The target is a YitH/HolE acetyltransferase (GNAT) domain-containing protein from Agrobacterium, possibly a single domain of it. Its site spans helices, strands and loops, mixing hydrophobic side chains with charged ones. The binder is a nanobody (VHH).

Target sequence: MARGAGRVQSRLMIGRTWMPQRSADIVRAADEEDADGILDLDHKASGMPREKLIRELLKVGEAVLLCEDGKSTGYAIARRFERGYVIGPVATQSDEGAKLLITALLSRLRGQFVRIDVHEQDGLSGWLEELGMKRVSDAVSMAWSPLPISVGRFHTYAVANQSFM

Starting nanobody: QVQLQESGGGLVQPGGSLRLSCAASGFPGLFATDSWVRQAPGEGREWVSDIRIVDGSTYYADSVKGRFTIARDNVKNTLYLLMDSLKSDDTAVYYCARTRPKDFGGGTKTYWGQGTQVTVSS

All structures and binding outcomes here are computational predictions, and none has been measured. Residues are numbered sequentially along each chain, not by an antibody scheme.

At the start, the binder's CDR1 loop rests F27, L30 and F31 against the target. CDR2 hydrogen-bonds through its backbone to target R80 and Y85, and CDR3 makes contact from R100 through F104. Each variant makes one replacement in the best design so far, called the reference.

## Variant 1: F31→E

Q: What happens when glutamate replaces F31 in the binder's CDR1?

A: With F31→E, predicted affinity decreases sharply. The phenylalanine lies against target E62, L105, R108 and L109, whereas the variant cannot be placed reliably. A negative charge probably suits neither the leucines nor the acidic E62.

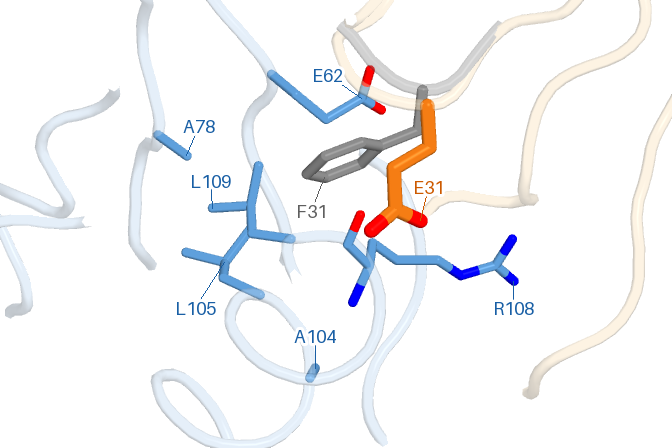
F31→E laid onto the earlier design's pose, with the old side chain gray, the new one orange, and target residues including E62, L105, R108 and L109 blue. Dashes in these pictures mark polar contacts in a single prediction; a bond that most other predictions lack is treated as absent in the text.

## Variant 2: F31→W

Q: How does a larger aromatic ring fare at binder position 31?

A: F31→W comes out far behind in the prediction. No dependable binding arrangement emerges, so its contacts are unknown. Tryptophan may be too bulky for the space phenylalanine occupies beside target L105 and L109.

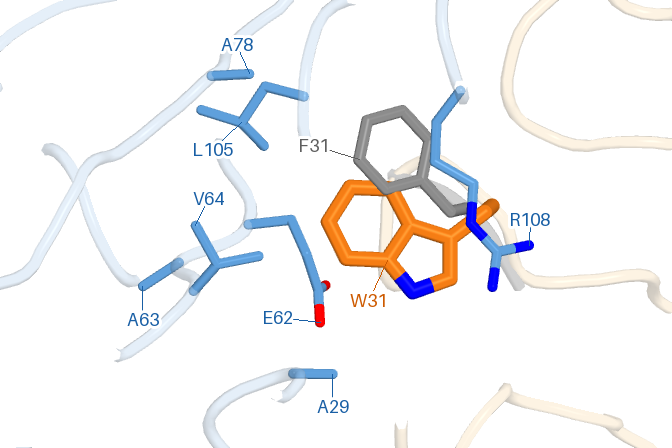
F31→W with target E62, V64, A78, L105 and R108.

## Variant 3: L30→Q

Q: What if the neighboring CDR1 residue, L30, becomes glutamine?

A: Predicted affinity decreases with L30→Q. Leucine touches target G61, E62, A78, R79 and Y85, and its backbone hydrogen-bonds to E62. The variant's placement is uncertain, but a polar amide is plausibly a poorer partner for target A78 and the Y85 ring.

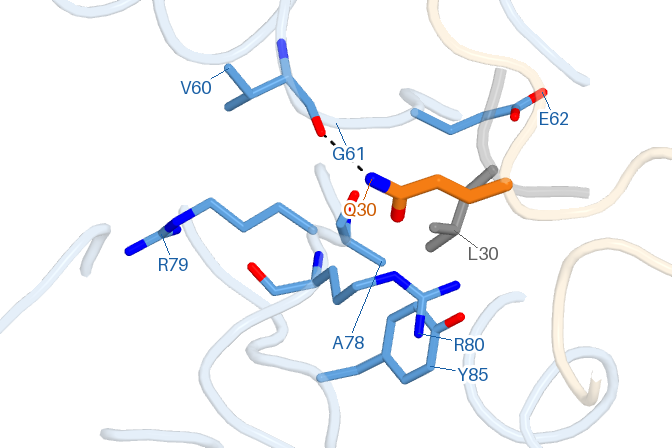
L30→Q with target G61, E62, A78, R79 and Y85.

## Variant 4: K102→M

Q: What does exchanging K102 in the binder's CDR3 for methionine do?

A: K102→M increases predicted affinity greatly and becomes the reference. Both residues form a backbone-to-backbone hydrogen bond with target A29, but methionine also packs against it. An uncharged, flexible chain may suit that small nonpolar residue.

Other contacts shift too. Binder F27 gains target D31 and loses L58, while binder P28 gains target K59 and V60. Binder D103 leaves target R28, and binder F104 loses its backbone bond with target V27. The benefit may therefore not be purely local.

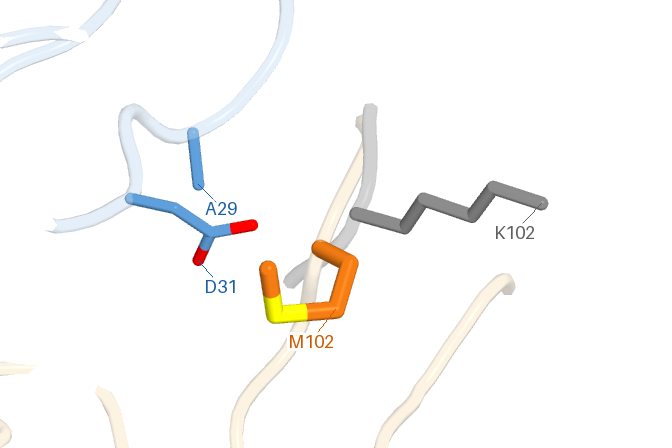
K102→M with target A29 and D31.

## Variant 5: F31→N

Q: With M102 in place, how does asparagine do at binder position 31?

A: F31→N falls far behind the new reference in the prediction. The ring that met target E62, L105, R108 and L109 is gone, and the variant has no trustworthy placement. A small polar group probably cannot cover this patch.

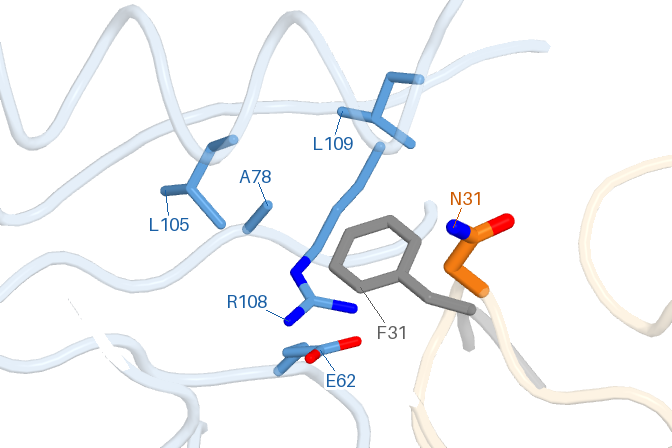
F31→N with target E62, L105, R108 and L109.

## Variant 6: R100→F

Q: What follows when CDR3's R100 trades its charge for an aromatic ring?

A: R100→F brings a large decrease in predicted affinity. Arginine forms salt bridges with target D31 and E62 and hydrogen-bonds to the backbone of target A30. The variant's binding geometry is unresolved, but a phenylalanine side chain can make none of these bonds, which likely explains the loss.

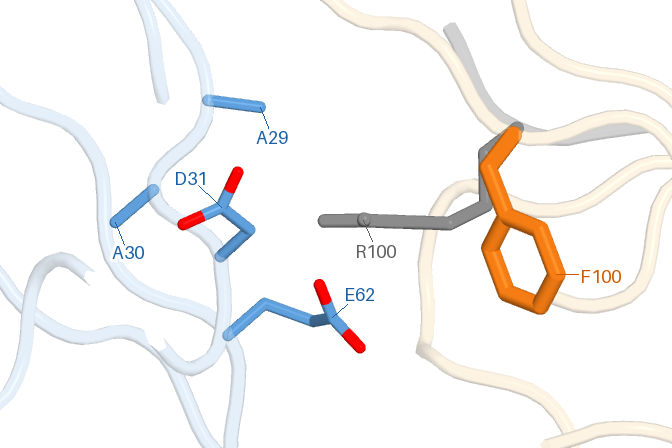
R100→F with target A30, D31 and E62.

## Variant 7: D103→G

Q: What is the effect of removing the side chain of D103 in CDR3?

A: D103→G comes out behind in the prediction. Both residues hydrogen-bond through their backbone to target R108, so the contacts do not explain the result. Glycine may loosen the loop, or aspartate's charge may help near the target's arginines.

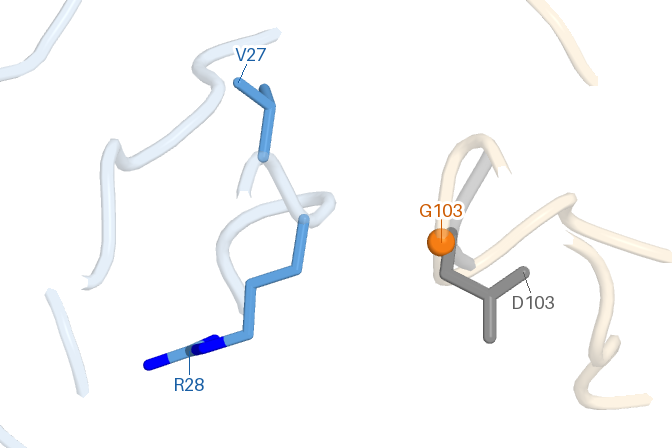
D103→G with target V27 and R28.

## Variant 8: F31→W

Q: How does tryptophan at position 31 fare in a binder carrying M102?

A: Predicted affinity again decreases steeply with F31→W. This time the contacts can be read: tryptophan keeps target E62, L105 and R108 and adds a hydrogen bond to the R108 backbone, but loses L109. Binder F27 regains target L58, while binder I53 loses its backbone bond to target R80. The larger ring seems to disturb the fit more than the new bond repays.

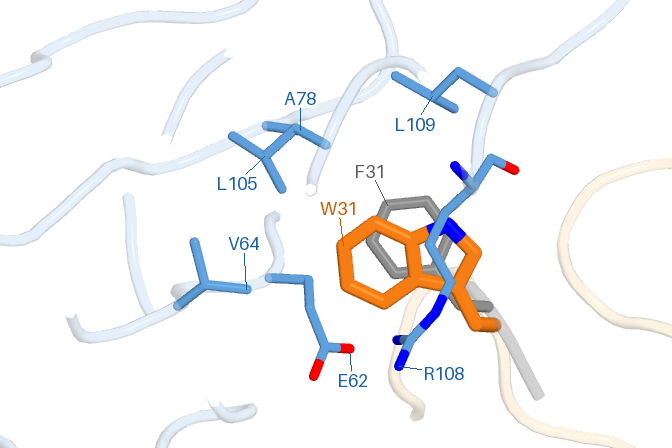
F31→W with target E62, L105, R108 and L109.

## Variant 9: F104→Y

Q: What does adding a hydroxyl to F104 in CDR3 change?

A: F104→Y lands far behind in the prediction. Phenylalanine contacts target A24, V27, V64, A104 and R108, and tyrosine loses A24 and V27. Its hydroxyl finds no hydrogen-bond partner on the target and may be costly in these largely nonpolar surroundings.

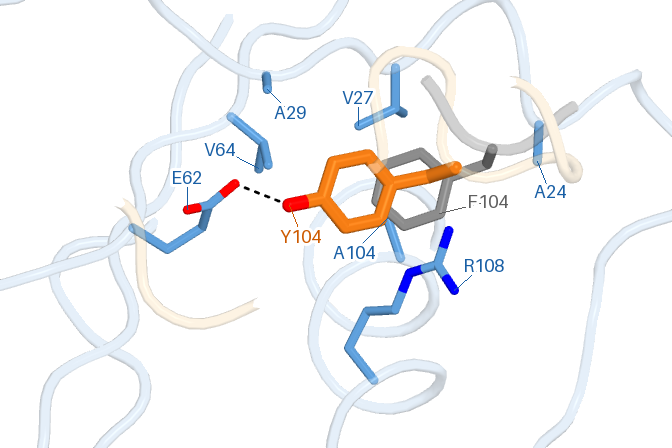
F104→Y with target A24, V27, V64, A104 and R108.

## Variant 10: M102→L

Q: How does leucine compare with methionine at CDR3 position 102?

A: M102→L decreases predicted affinity. The backbone bond with target A29 survives, but the packing against that residue disappears. Both side chains are hydrophobic, so the difference probably lies in leucine's shorter, branched shape.

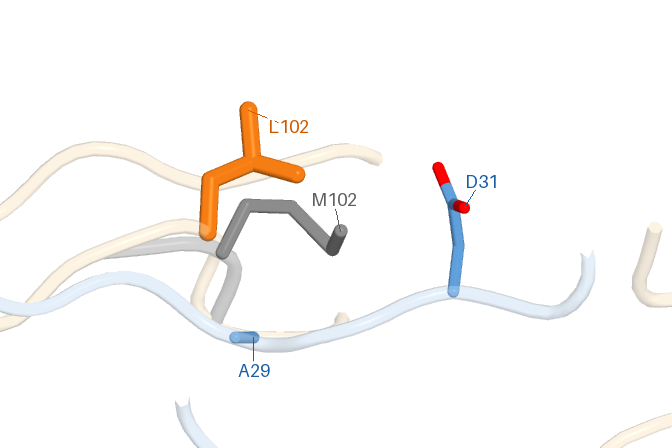
M102→L with target A29 and D31.

## Variant 11: P28→G

Q: What happens when the rigid P28 in CDR1 becomes glycine?

A: P28→G comes out ahead in the prediction and joins M102 in the reference. Proline rests against target K59, V60 and G61, whereas glycine only grazes G61 and E62. Elsewhere, binder F27 gains contact with target L58, and binder K109 forms a salt bridge with target D31. A more flexible backbone may let the binder settle into these contacts.

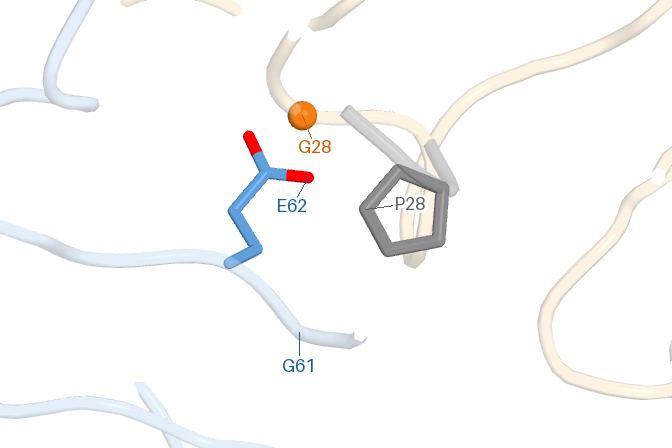
P28→G with target G61 and E62, the old binder laid onto the new pose.

## Variant 12: F27→R

Q: How does arginine do in place of CDR1's F27, near acidic target residues?

A: Predicted affinity decreases greatly with F27→R. Phenylalanine lies against target A30, D31, E32 and L58, with a backbone hydrogen bond to E32. Arginine keeps only the packing with E32 and L58 and forms no salt bridge. Binder K109 also loses its bridge to target D31, and binder N74 its contact with target R80. The ring's shape appears more useful here than a complementary charge.

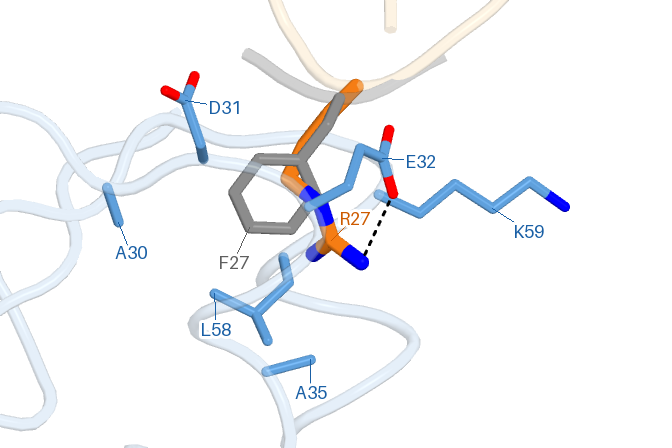
F27→R with target A30, D31, E32 and L58.

## Variant 13: F31→N

Q: What does asparagine at position 31 do now that CDR1 carries G28?

A: F31→N once more comes out far behind in the prediction. Where phenylalanine engages target E62, L105, R108 and L109, asparagine merely brushes R108. Binder P101 and D103 also lose their contacts with target R108, suggesting that the ring helps position that arginine for CDR3.

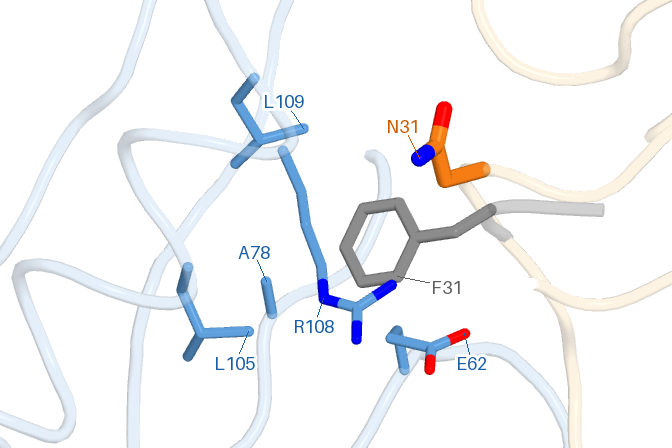
F31→N with target E62, A78, L105, R108 and L109.

## Variant 14: F104→W

Q: What if CDR3's F104 becomes tryptophan?

A: F104→W leaves predicted affinity about the same, and the reference keeps phenylalanine. Both rings contact target V27, V64, A104 and R108. Tryptophan trades target S23 for R28 and hydrogen-bonds to S107 and the A104 backbone. Unlike tyrosine, it finds polar partners, which may offset the cost of fitting a larger ring.

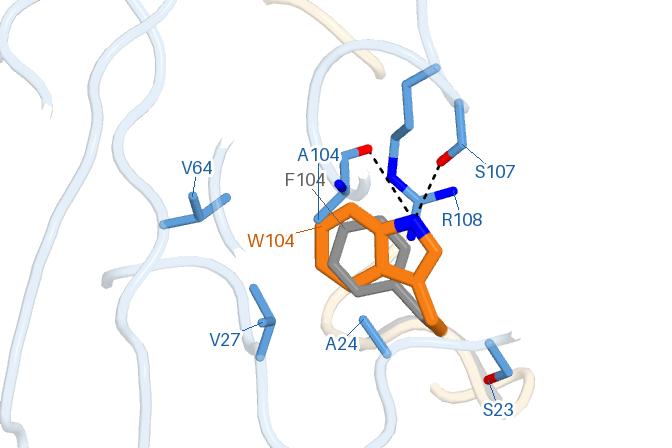
F104→W with target S23, V27, V64, A104, S107 and R108.

## Variant 15: D103→W

Q: How does tryptophan fare one step earlier, at binder D103?

A: D103→W causes a large decrease in predicted affinity. The ring lies against target R28, but the backbone hydrogen bond to target R108 is lost. The added packing apparently cannot make up for losing both that bond and the small acidic side chain.

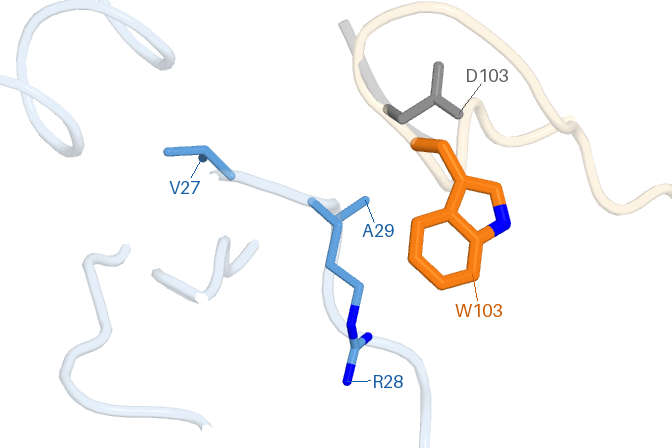
D103→W with target V27, R28 and A29.

## Variant 16: D103→E

Q: What happens if binder D103 keeps its charge but grows by one carbon?

A: The prediction puts D103→E behind the reference. The backbone bond to target R108 gives way to a glancing contact, and binder N74 loses target R80. Charge alone thus seems insufficient, and aspartate's short side chain may help shape the loop.

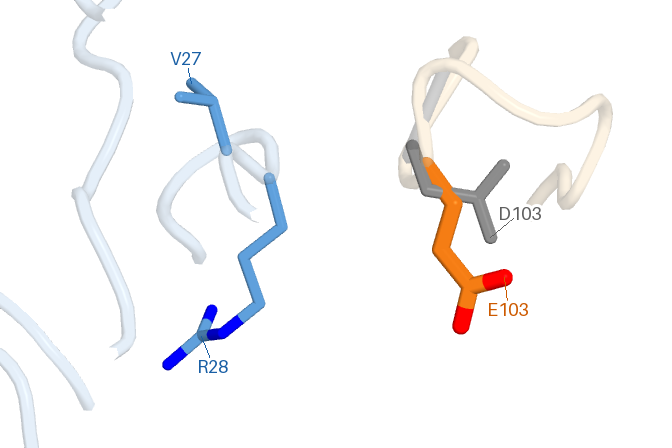
D103→E with target V27 and R28.

## Variant 17: M102→Y

Q: What does tyrosine do at CDR3 position 102?

A: With M102→Y, predicted affinity decreases sharply. Tyrosine keeps the backbone bond with target A29 and adds packing and a hydrogen bond with target R28, so the contacts do not account for the loss. As with leucine, a less adaptable shape may be responsible.

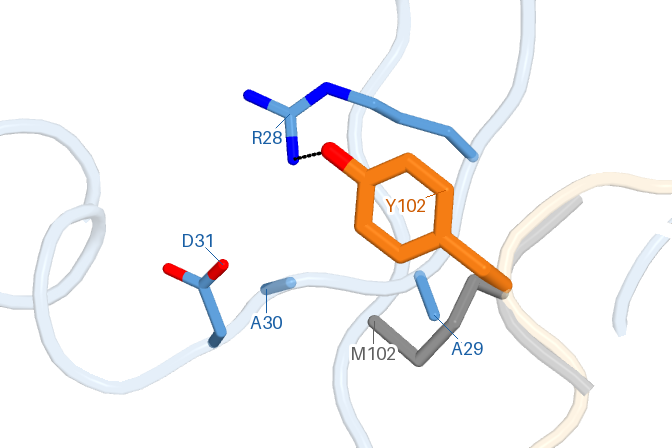
M102→Y with target R28, A29, A30 and D31.

## The final design and what the target favors

The best design carries K102→M and P28→G. It comes out far ahead of the starting nanobody in the prediction, and its interface is modelled with confidence.

Final nanobody: QVQLQESGGGLVQPGGSLRLSCAASGFGGLFATDSWVRQAPGEGREWVSDIRIVDGSTYYADSVKGRFTIARDNVKNTLYLLMDSLKSDDTAVYYCARTRPMDFGGGTKTYWGQGTQVTVSS

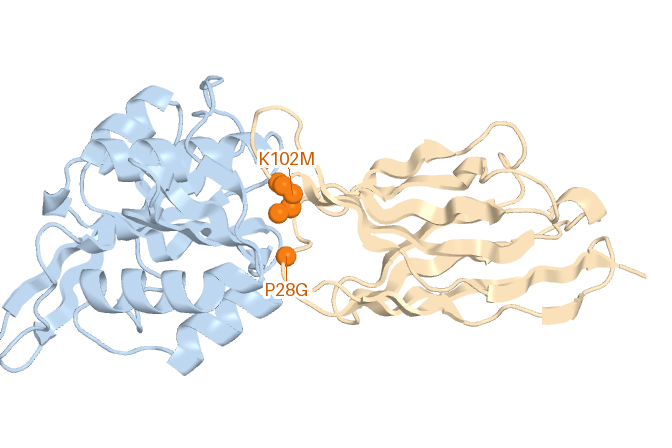
The whole final complex, with the target pale blue, the binder pale orange, and the replacements P28→G and K102→M as orange spheres.

The predictions favor a binder that covers the target's nonpolar patches with closely fitting side chains. In CDR1, that means F27 against target A30, D31, E32 and L58, L30 against target A78 and Y85, and F31 against target L105, R108 and L109. In CDR3, position 104 takes phenylalanine or tryptophan against target V27, V64, A104 and R108.

Around these, they favor binder R100 to pair with target D31 and E62, a short aspartate at binder 103, and a slender, uncharged methionine at binder 102 beside target A29. Glycine is preferred to proline at binder 28. CDR2's backbone bonds to target R80 and Y85 and the bridge from binder K109 to target D31 also belong to the modelled interface, though no replacement tests them directly.

The predictions disfavor polar or charged replacements at binder positions 27, 30 and 31, a larger ring at 31, phenylalanine at 100, branched or aromatic side chains at 102, a missing or longer side chain at 103, and tyrosine at 104. Across this site, preserving the fit appears to matter more than adding a contact.